# Fitting a minibinder to loops and helices on an FMN reductase-like protein

How can a helical binder grip a surface where small hydrophobic patches lie among exposed backbone groups and charges of both signs? That is the problem at this site on a bacterial NADPH-dependent FMN reductase-like domain-containing protein.

Target sequence: MRKYRLLAISGSLRAASLNSAVLRMAATLTPDDAQIHIYEGLADLPHFNPDLEGREAASVLDLRRRLRDADGVLIACPEYAHGLPGAFKNALDWVVASGEFVNKPVALINLFERSTWAPALLKETLAMMTANVVEPASVTLQLFSNKVSEDFIMADVKIAQALRSSLDALMQAIKEQETGT

Starting binder, 67 residues: SKYKEYTKEELLEAIDEMLRKARRRGNEFAIYVLESLKRRLQGGEDLRRVARHLRALAKRHLGIRLP

In silico complex, binder last:
Amino acid sequence: MRKYRLLAISGSLRAASLNSAVLRMAATLTPDDAQIHIYEGLADLPHFNPDLEGREAASVLDLRRRLRDADGVLIACPEYAHGLPGAFKNALDWVVASGEFVNKPVALINLFERSTWAPALLKETLAMMTANVVEPASVTLQLFSNKVSEDFIMADVKIAQALRSSLDALMQAIKEQETGT
Amino acid sequence: SKYKEYTKEELLEAIDEMLRKARRRGNEFAIYVLESLKRRLQGGEDLRRVARHLRALAKRHLGIRLP
């Protein structure tokens, strides 16, 4: 039986980010035939520069390898000034031309209903790279404050159910894409 | 597989054709990605991975369906 590899990426560099906490919770809910790895290299990426093609830093090659090897990607990204955090957009720039997102199943996790600009921009950016943004796997959680604790998130039944639903839909899309159904 | 399996020479020709179309349309994004794809192909990248990327790029950004 095949074991699927999911890569989870938080768009935040903050240690206390709830986006990162939500991904840690999702990792505790991983299906038996999958494993989730949380990407930890966002802060280590150099500024994107296309002149560096063929001479990429080891951190860029590591990002590309993790994406290439992932059967699906789970992203939780905060909204900064109606846009994506700069460090996260920088990571996306490094993989625009290398193709790791081509047909890649992606689930988008949005923590706050009021955050609408970053999710729309991220979806369009991924579409430009021809990713497979899996709509049934892409959920908006019902968090009302960015001051809730990680302990609250880990204990919340509705968040757990939403994350399980997201993971199940992502796994279904991965398996359907693999078999061509 | 439902997709044509290209030789390296066929992929180079297809990339060059797509580059001509992208340049005529002024599609800067497609030009950038196609030039990178050509270098990756010439550098020995797996042919199926190059073909998959080329098909997706052609369809999304040039409105062209490659077999």
């Amino acid at each position: 039986m095949r074991k699927y590899r999911l890569l989870a990426i938080s768009g935040s560099l903050r240690a206390a980010s709830l986006n990162s906490a939500v991904l840690r919770m999702a990792a505790t809910l991983t299906p038996d035939d999958a494993q989730i790895h949380i990407y930890e290299g966002l802060a280590d990426l150099p500024h994107f520069n296309p002149d560096l093609e063929g001479r990429e830093a080891a951190s860029v090659l590591d990002l590309r390898r993790r994406l290439r090897d992932a059967d699906g990607v789970l992203i939780a990204c905060p909204e900064y000034a109606h846009g994506l955090p700069g460090a996260f957009k920088n990571a996306l720039d490094w993989v625009v031309a290398s193709g790791e997102f081509v047909n890649k199943p992606v689930a988008l996790i949005n923590l706050f209903e009021r955050s609408t600009w970053a999710p729309a921009l991220l979806k369009e950016t991924l579409a430009m790279m021809t990713a497979n943004v899996v709509e049934p796997a892409s959920v908006t959680l019902q968090l009302f404050s960015n001051k809730v604790s990680e302990d609250f998130i880990m204990a919340d039944v509705k968040i757990a159910q939403a994350l399980r639903s997201s993971l199940d839909a992502l796994m279904q899309a991965i398996k359907e894409q693999e078999t061509g159904t | 597989s439902k997709y044509k399996e290209y030789t390296k020479e066929e992929l180079l020709e297809a990339i060059d054709e797509m580059l001509r179309k992208a340049r005529r349309r002024g599609n800067e994004f497609a030009i950038y990605v196609l030039e990178s794809l050509k270098r990756r192909l010439q550098g020995g990248e797996d042919l199926r991975r190059v073909a998959r990327h080329l098909r997706a790029l052609a369809k999304r950004h040039l409105g062209i369906r490659l077999p």

Every structure and outcome here is a computed view of the interface, not a laboratory measurement. Each candidate is built from, and compared with, the incumbent, the best design so far.

## 1. Position 60

Does R to I at position 60 improve recognition of the target?

Result: No, predicted recognition worsens. On binder helix 3, R60 forms a salt bridge with target E124, hydrogen-bonds to the A127 backbone and rests against A127 and T130. Isoleucine can make neither polar interaction, which may explain why the candidate has no reliable placement.

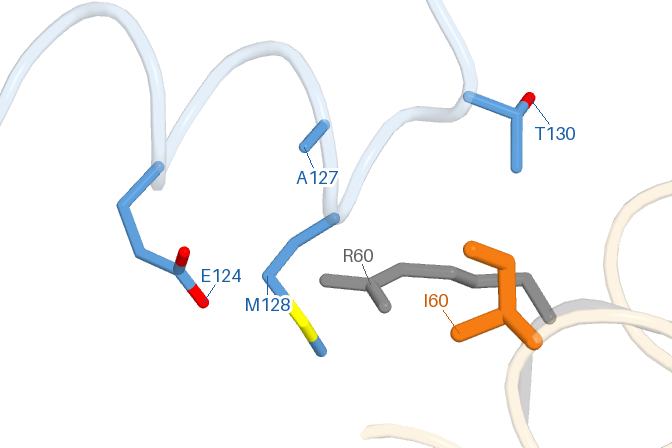
R to I at position 60, old side chain gray and new orange, with target E124, A127, M128 and T130 in blue. Throughout, dashed lines are the polar contacts of just the one model drawn; the text counts only contacts that most of the models share.

## 2. Positions 36 and 52

Say we introduce S to D at position 36 and R to L at position 52. Gain, loss or no real change in binding?

Result: A predicted loss, with an uncertain pose. In the incumbent, S36 on helix 2 hydrogen-bonds to target E53, and R52 on helix 3 leans on target V102. Aspartate may repel E53, though the replacements are not tested separately.

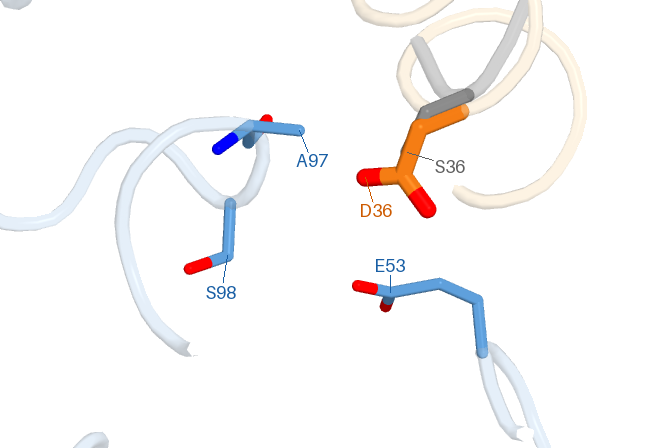
S to D at position 36, with target E53, A97 and S98.

## 3. Positions 53 and 60

Would a candidate with H to V at position 53 and R to I at position 60 be preferred over the incumbent?

Result: No, the incumbent is predicted to bind far better. Its H53, on helix 3, lies against target G99 and V102, whereas the candidate has no dependable pose. The drop exceeds that from isoleucine alone, suggesting that valine substitutes poorly for the flat ring.

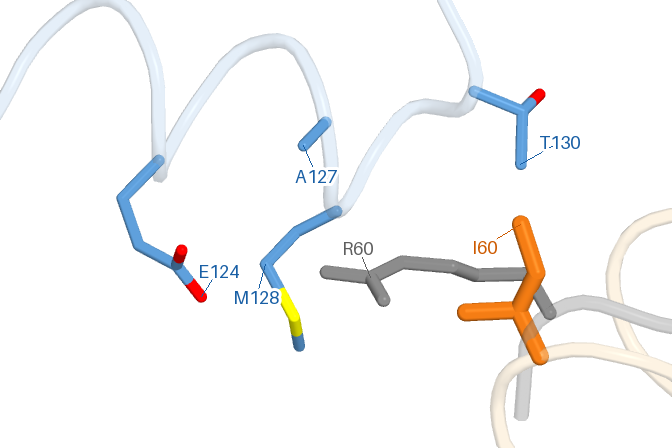
R to I at position 60, with target E124, A127, M128 and T130.

## 4. Positions 53 and 56

Do H to T at position 53 and A to S at position 56 hurt or help binding?

Result: They hurt predicted binding and leave the placement unclear. Threonine removes the ring that meets target G99 and V102, while serine adds a hydroxyl where binder A56 touches target T130. Either could weaken helix 3's fit.

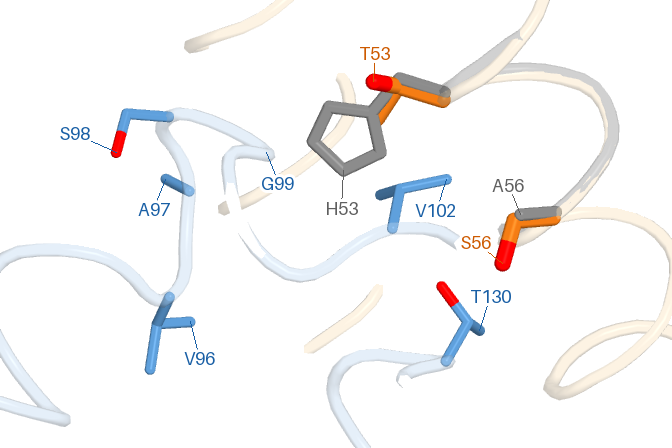
H to T at position 53 and A to S at position 56, overlaid on the earlier pose, with target G99, V102 and T130.

## 5. Position 29

Does F to W at position 29 confer better recognition?

Result: No, modelled recognition declines. F29 on binder helix 2 nestles against hydrophobic target residues V96 and M128. The larger indole may not fit there, though no trustworthy pose is available to show it.

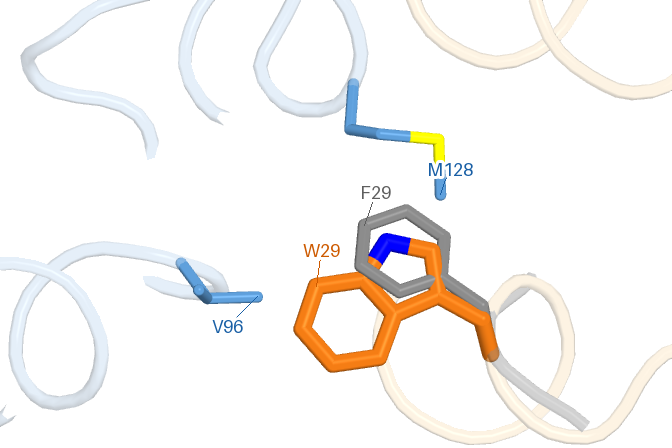
F to W at position 29, overlaid on the earlier pose, with target V96 and M128.

## 6. Positions 33 and 36

Suppose we make V to Y at position 33 and S to W at position 36. Gain, loss or little change?

Result: A large predicted loss. Binder V33 touches target A97, and binder S36 hydrogen-bonds to target E53. The candidate finds no clear position, perhaps because bulky aromatics crowd helix 2 away from these loops.

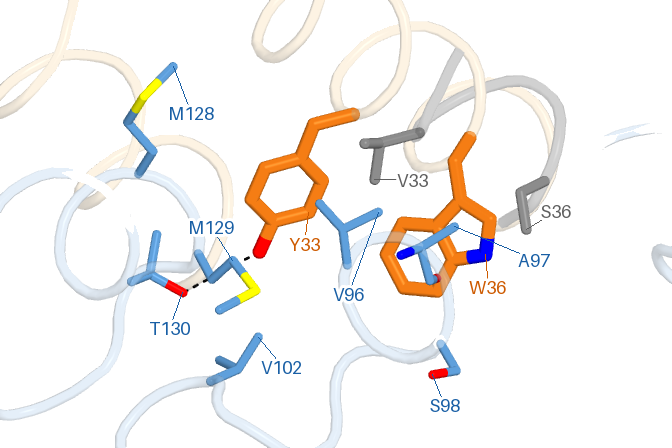
V to Y at position 33 and S to W at position 36, with target V96, A97, S98 and M128.

## 7. Positions 36 and 60

Would S to A at position 36 with R to K at position 60 be preferred for engaging the target?

Result: Yes, this candidate is predicted to bind better and becomes the incumbent. Binder A36 gives up the hydrogen bond to target E53 and only grazes A97. Binder K60 keeps the contact with target T130 but not those with E124 and A127, and binder V33 loosens from target A97. These lost contacts do not explain the gain. Alanine's preference for helices might contribute, but neither replacement is isolated.

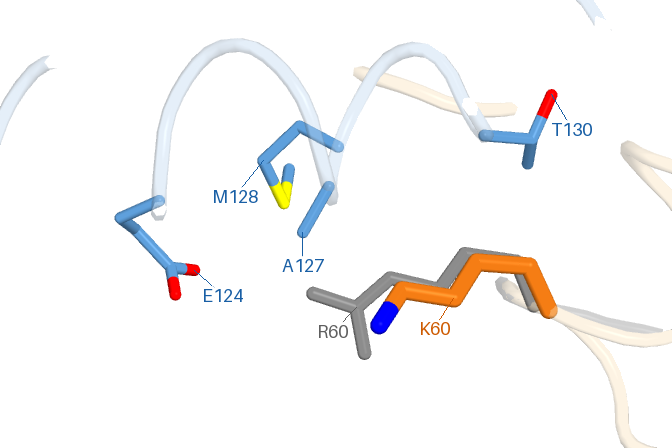
R to K at position 60, with target E124, A127, M128 and T130.

## 8. Positions 32 and 61

Do Y to M at position 32 and H to I at position 61 help or hurt?

Result: They hurt predicted binding badly, and no settled pose emerges. Y32 on binder helix 2 covers target P50 and A97, while H61 on helix 3 touches target M128 and hydrogen-bonds to its backbone. Both rings disappear, and isoleucine's side chain cannot supply that bond.

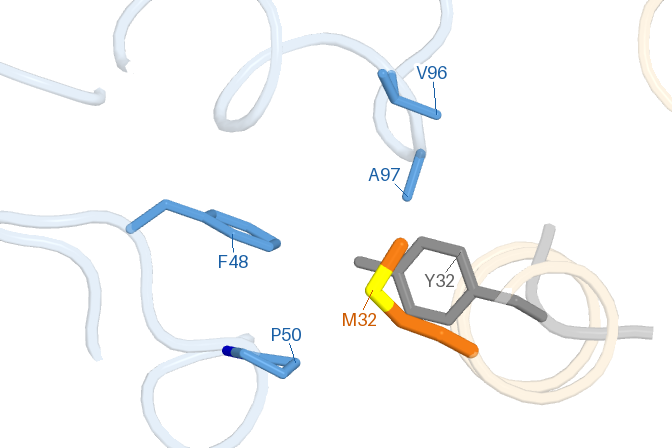
Y to M at position 32, with target F48, P50, V96 and A97.

## 9. Position 21

Does K to I at position 21 improve recognition?

Result: Yes, predicted recognition improves, and the replacement is carried forward. Neither side chain at this helix 1 position makes lasting contact with the target, so contacts offer no explanation. An effect on the binder's own fold is possible.

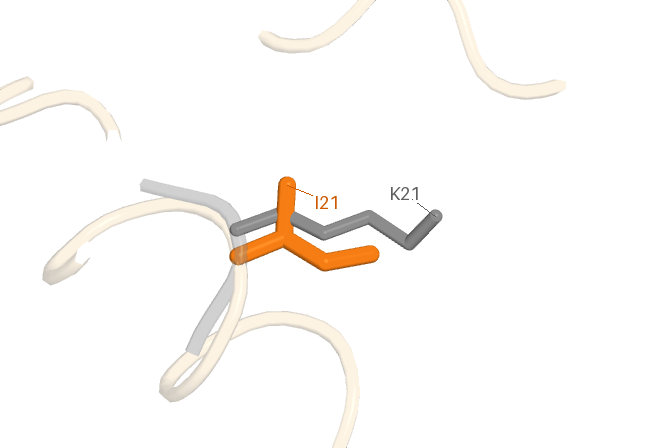
K to I at position 21, with no target residue near enough to draw.

## 10. Positions 32 and 33

Say we build in Y to I at position 32 and V to W at position 33. Gain, loss or no real change?

Result: A large computed loss, with no reliable placement. Isoleucine removes the ring lying on target P50 and A97. Tryptophan adds bulk where binder V33 merely brushes target V96 and A97. Lost packing, crowding or both could be responsible.

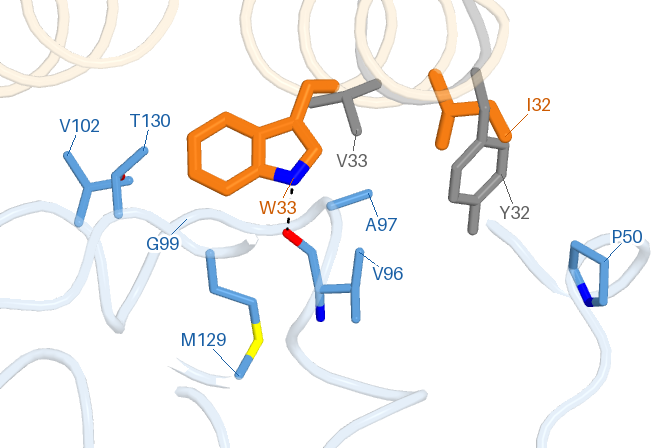
Y to I at position 32 and V to W at position 33, with target P50, V96 and A97.

## 11. Positions 49 and 53

Would R to K at position 49 with H to F at position 53 be favored over the incumbent?

Result: No, the incumbent is expected to bind far better. Its R49, on helix 3, lies against the like-charged target R68, and lysine keeps that charge. Phenylalanine offers target G99 and V102 a larger ring without histidine's polar nitrogens. With the pose uncertain, the cause stays open.

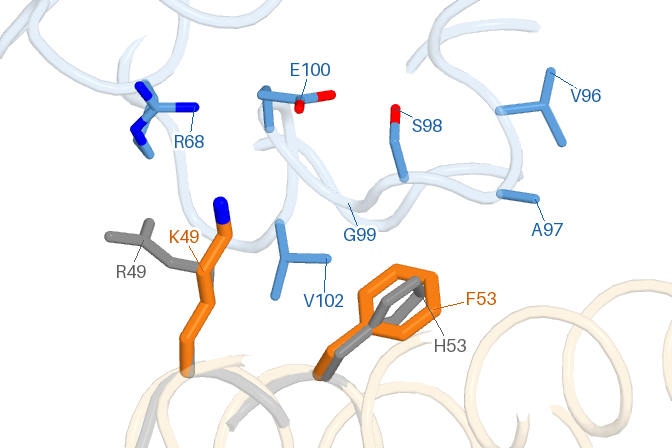
R to K at position 49 and H to F at position 53, overlaid on the earlier pose, with target R68, G99 and V102.

## 12. Position 56

Does A to G at position 56 hurt or help binding?

Result: It sharply hurts predicted binding, leaving no convincing pose. Glycine removes the methyl group that meets target T130 and makes the backbone more flexible, so both the contact and helix 3 probably suffer.

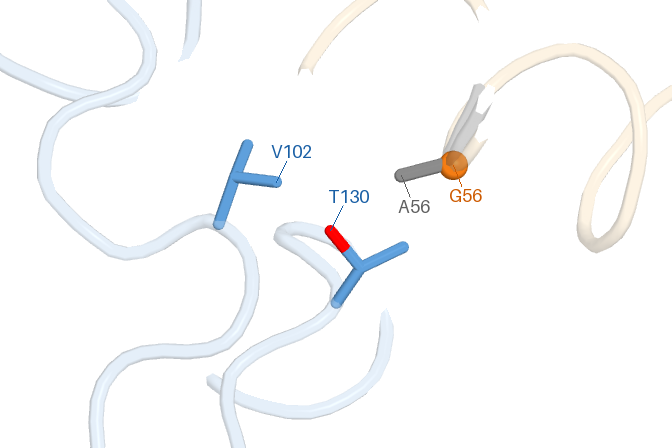
A to G at position 56, overlaid on the earlier pose, with target V102 and T130.

## 13. Positions 56 and 60

Do A to T at position 56 and K to R at position 60 confer improved recognition?

Result: No, modelled recognition is far worse. Binder T56 hydrogen-bonds to target T130 and touches M128, while binder R60 regains the salt bridge to target E124 and meets A127 and M128. Helix 2 also gains contacts with target F48 and A97, and binder R49 no longer has target R68's charge close by. However, binder F29 loses target M128, and R40 on helix 2 loses its hydrogen bond to the target's S98 backbone. Those losses may outweigh the additions.

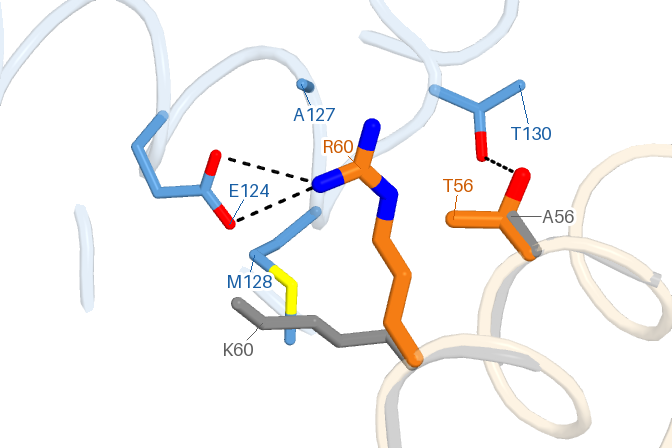
A to T at position 56 and K to R at position 60, the old binder overlaid on the new pose, with target E124, A127, M128 and T130.

## 14. Positions 52 and 56

Suppose we introduce R to F at position 52 and A to L at position 56. Gain, loss or neither?

Result: A large predicted loss, with the placement unresolved. Both replacements put large hydrophobic groups where helix 3 meets target V102 and T130. Leucine may overfill alanine's space, but phenylalanine could also contribute.

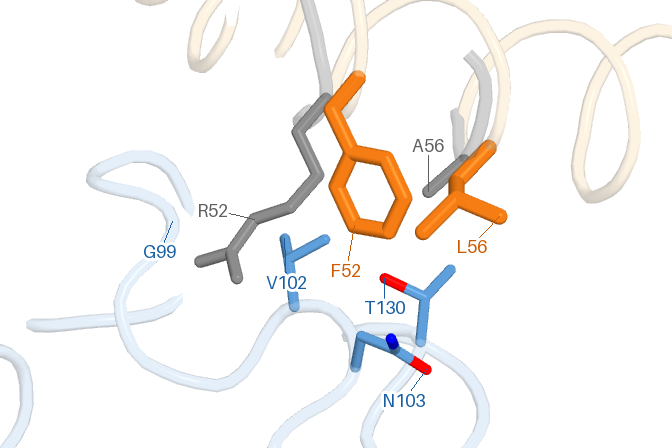
R to F at position 52 and A to L at position 56, with target G99, V102, N103 and T130.

## 15. Positions 32 and 66

Would Y to F at position 32 with L to R at position 66 be preferred over the incumbent?

Result: No, the incumbent's predicted binding is far better. Binder F32 keeps target P50 and A97 and adds F48 and V96, while binder R39 gains a salt bridge to target E53. Position 66, in a binder loop, makes no persistent target contact either way. The contacts do not explain the drop; perhaps leucine supports the binder's fold.

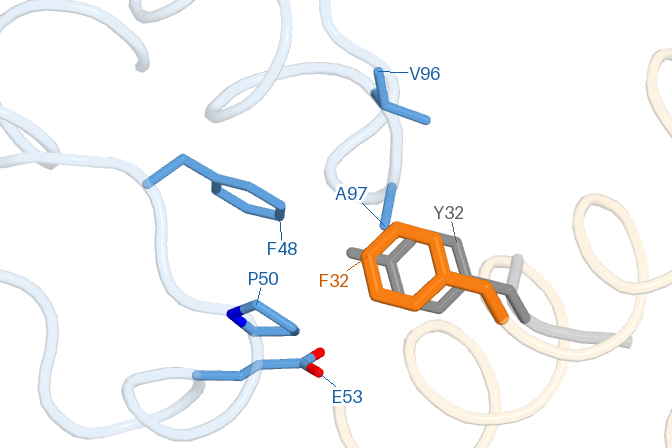
Y to F at position 32, with target F48, P50, E53, V96 and A97.

## 16. Positions 32 and 49

Do Y to V at position 32 and R to K at position 49 help or hurt?

Result: They greatly hurt computed binding, and the pose is indeterminate. Valine may be too short to span target P50 and A97, while lysine leaves a positive charge where arginine meets target R68. Their effects cannot be separated.

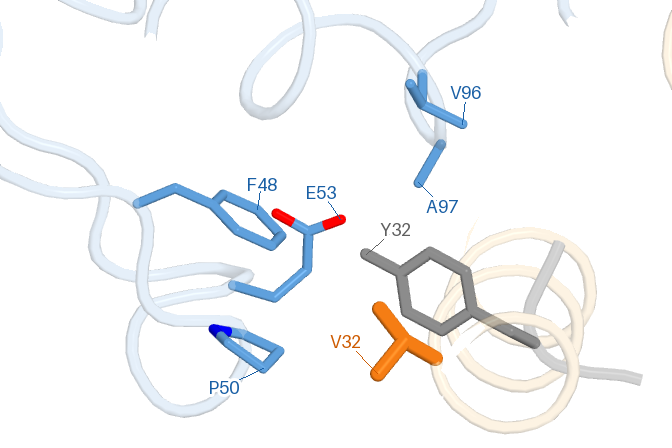
Y to V at position 32, with target F48, P50, V96 and A97.

## 17. Position 60

Does K to M at position 60 improve recognition?

Result: No, predicted recognition falls steeply, with no dependable placement. Binder K60 rests on target T130, and methionine offers similar reach without the charge. Together with the isoleucine result, this suggests that the position favors a positive side chain, perhaps because target E124 is nearby.

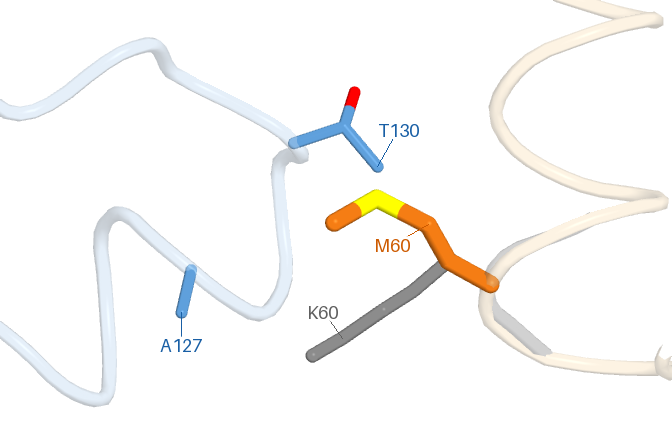
K to M at position 60, overlaid on the earlier pose, with target A127 and T130.

## 18. Positions 28 and 52

Say we engineer E to R at position 28 and R to E at position 52. Gain, loss or no real change?

Result: A large predicted gain, making this the incumbent. Binder E52 stays against target V102 and adds a hydrogen bond to N103, whose amide suits a carboxylate partner. Position 28 on helix 2 has no sustained target contact before or after. The new bond is a plausible contributor, but either charge reversal could matter.

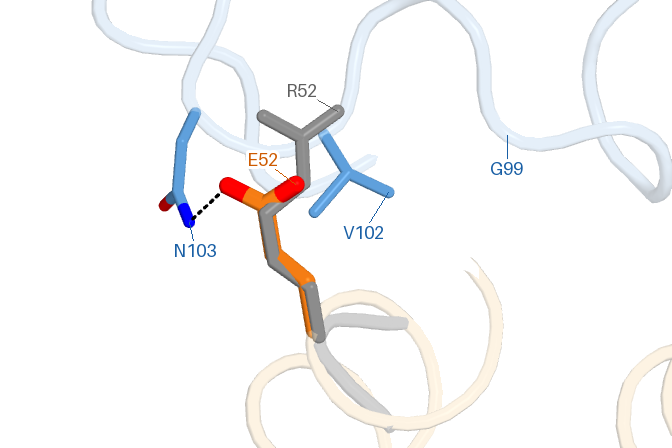
R to E at position 52, with target G99, V102 and N103.

## What this target wants

Candidate 18 is the best overall, with a confidently modelled interface and far better predicted binding than the start. It carries the new residues I21, R28, A36, E52 and K60.

Final sequence: SKYKEYTKEELLEAIDEMLRIARRRGNRFAIYVLEALKRRLQGGEDLRRVAEHLRALAKKHLGIRLP

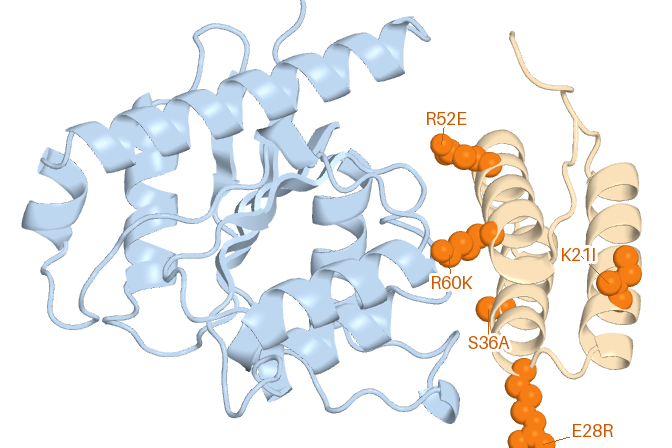
The final complex, target pale blue and binder pale orange, with side chains that differ from the start as orange spheres.

On binder helix 2, the predictions favor aromatic F29 against target V96 and M128, aromatic Y32 against A97, and R40 donating hydrogen bonds to the target backbone at A97 and S98.

On helix 3, they favor a hydrogen-bond acceptor, E52, beside target N103, and histidine at 53 against target V102. Small A56 and positive K60 meet target T130, while binder H61 bonds to the target's M128 backbone. Binder R49 remains against target R68 despite their like charges.

The predictions disfavor tryptophan at 29, glycine at 56, and isoleucine or methionine at 60. Paired replacements warn, less directly, against losing the ring at 32, replacing either histidine, putting an acid at 36, or adding bulk at 33, 36 or 56.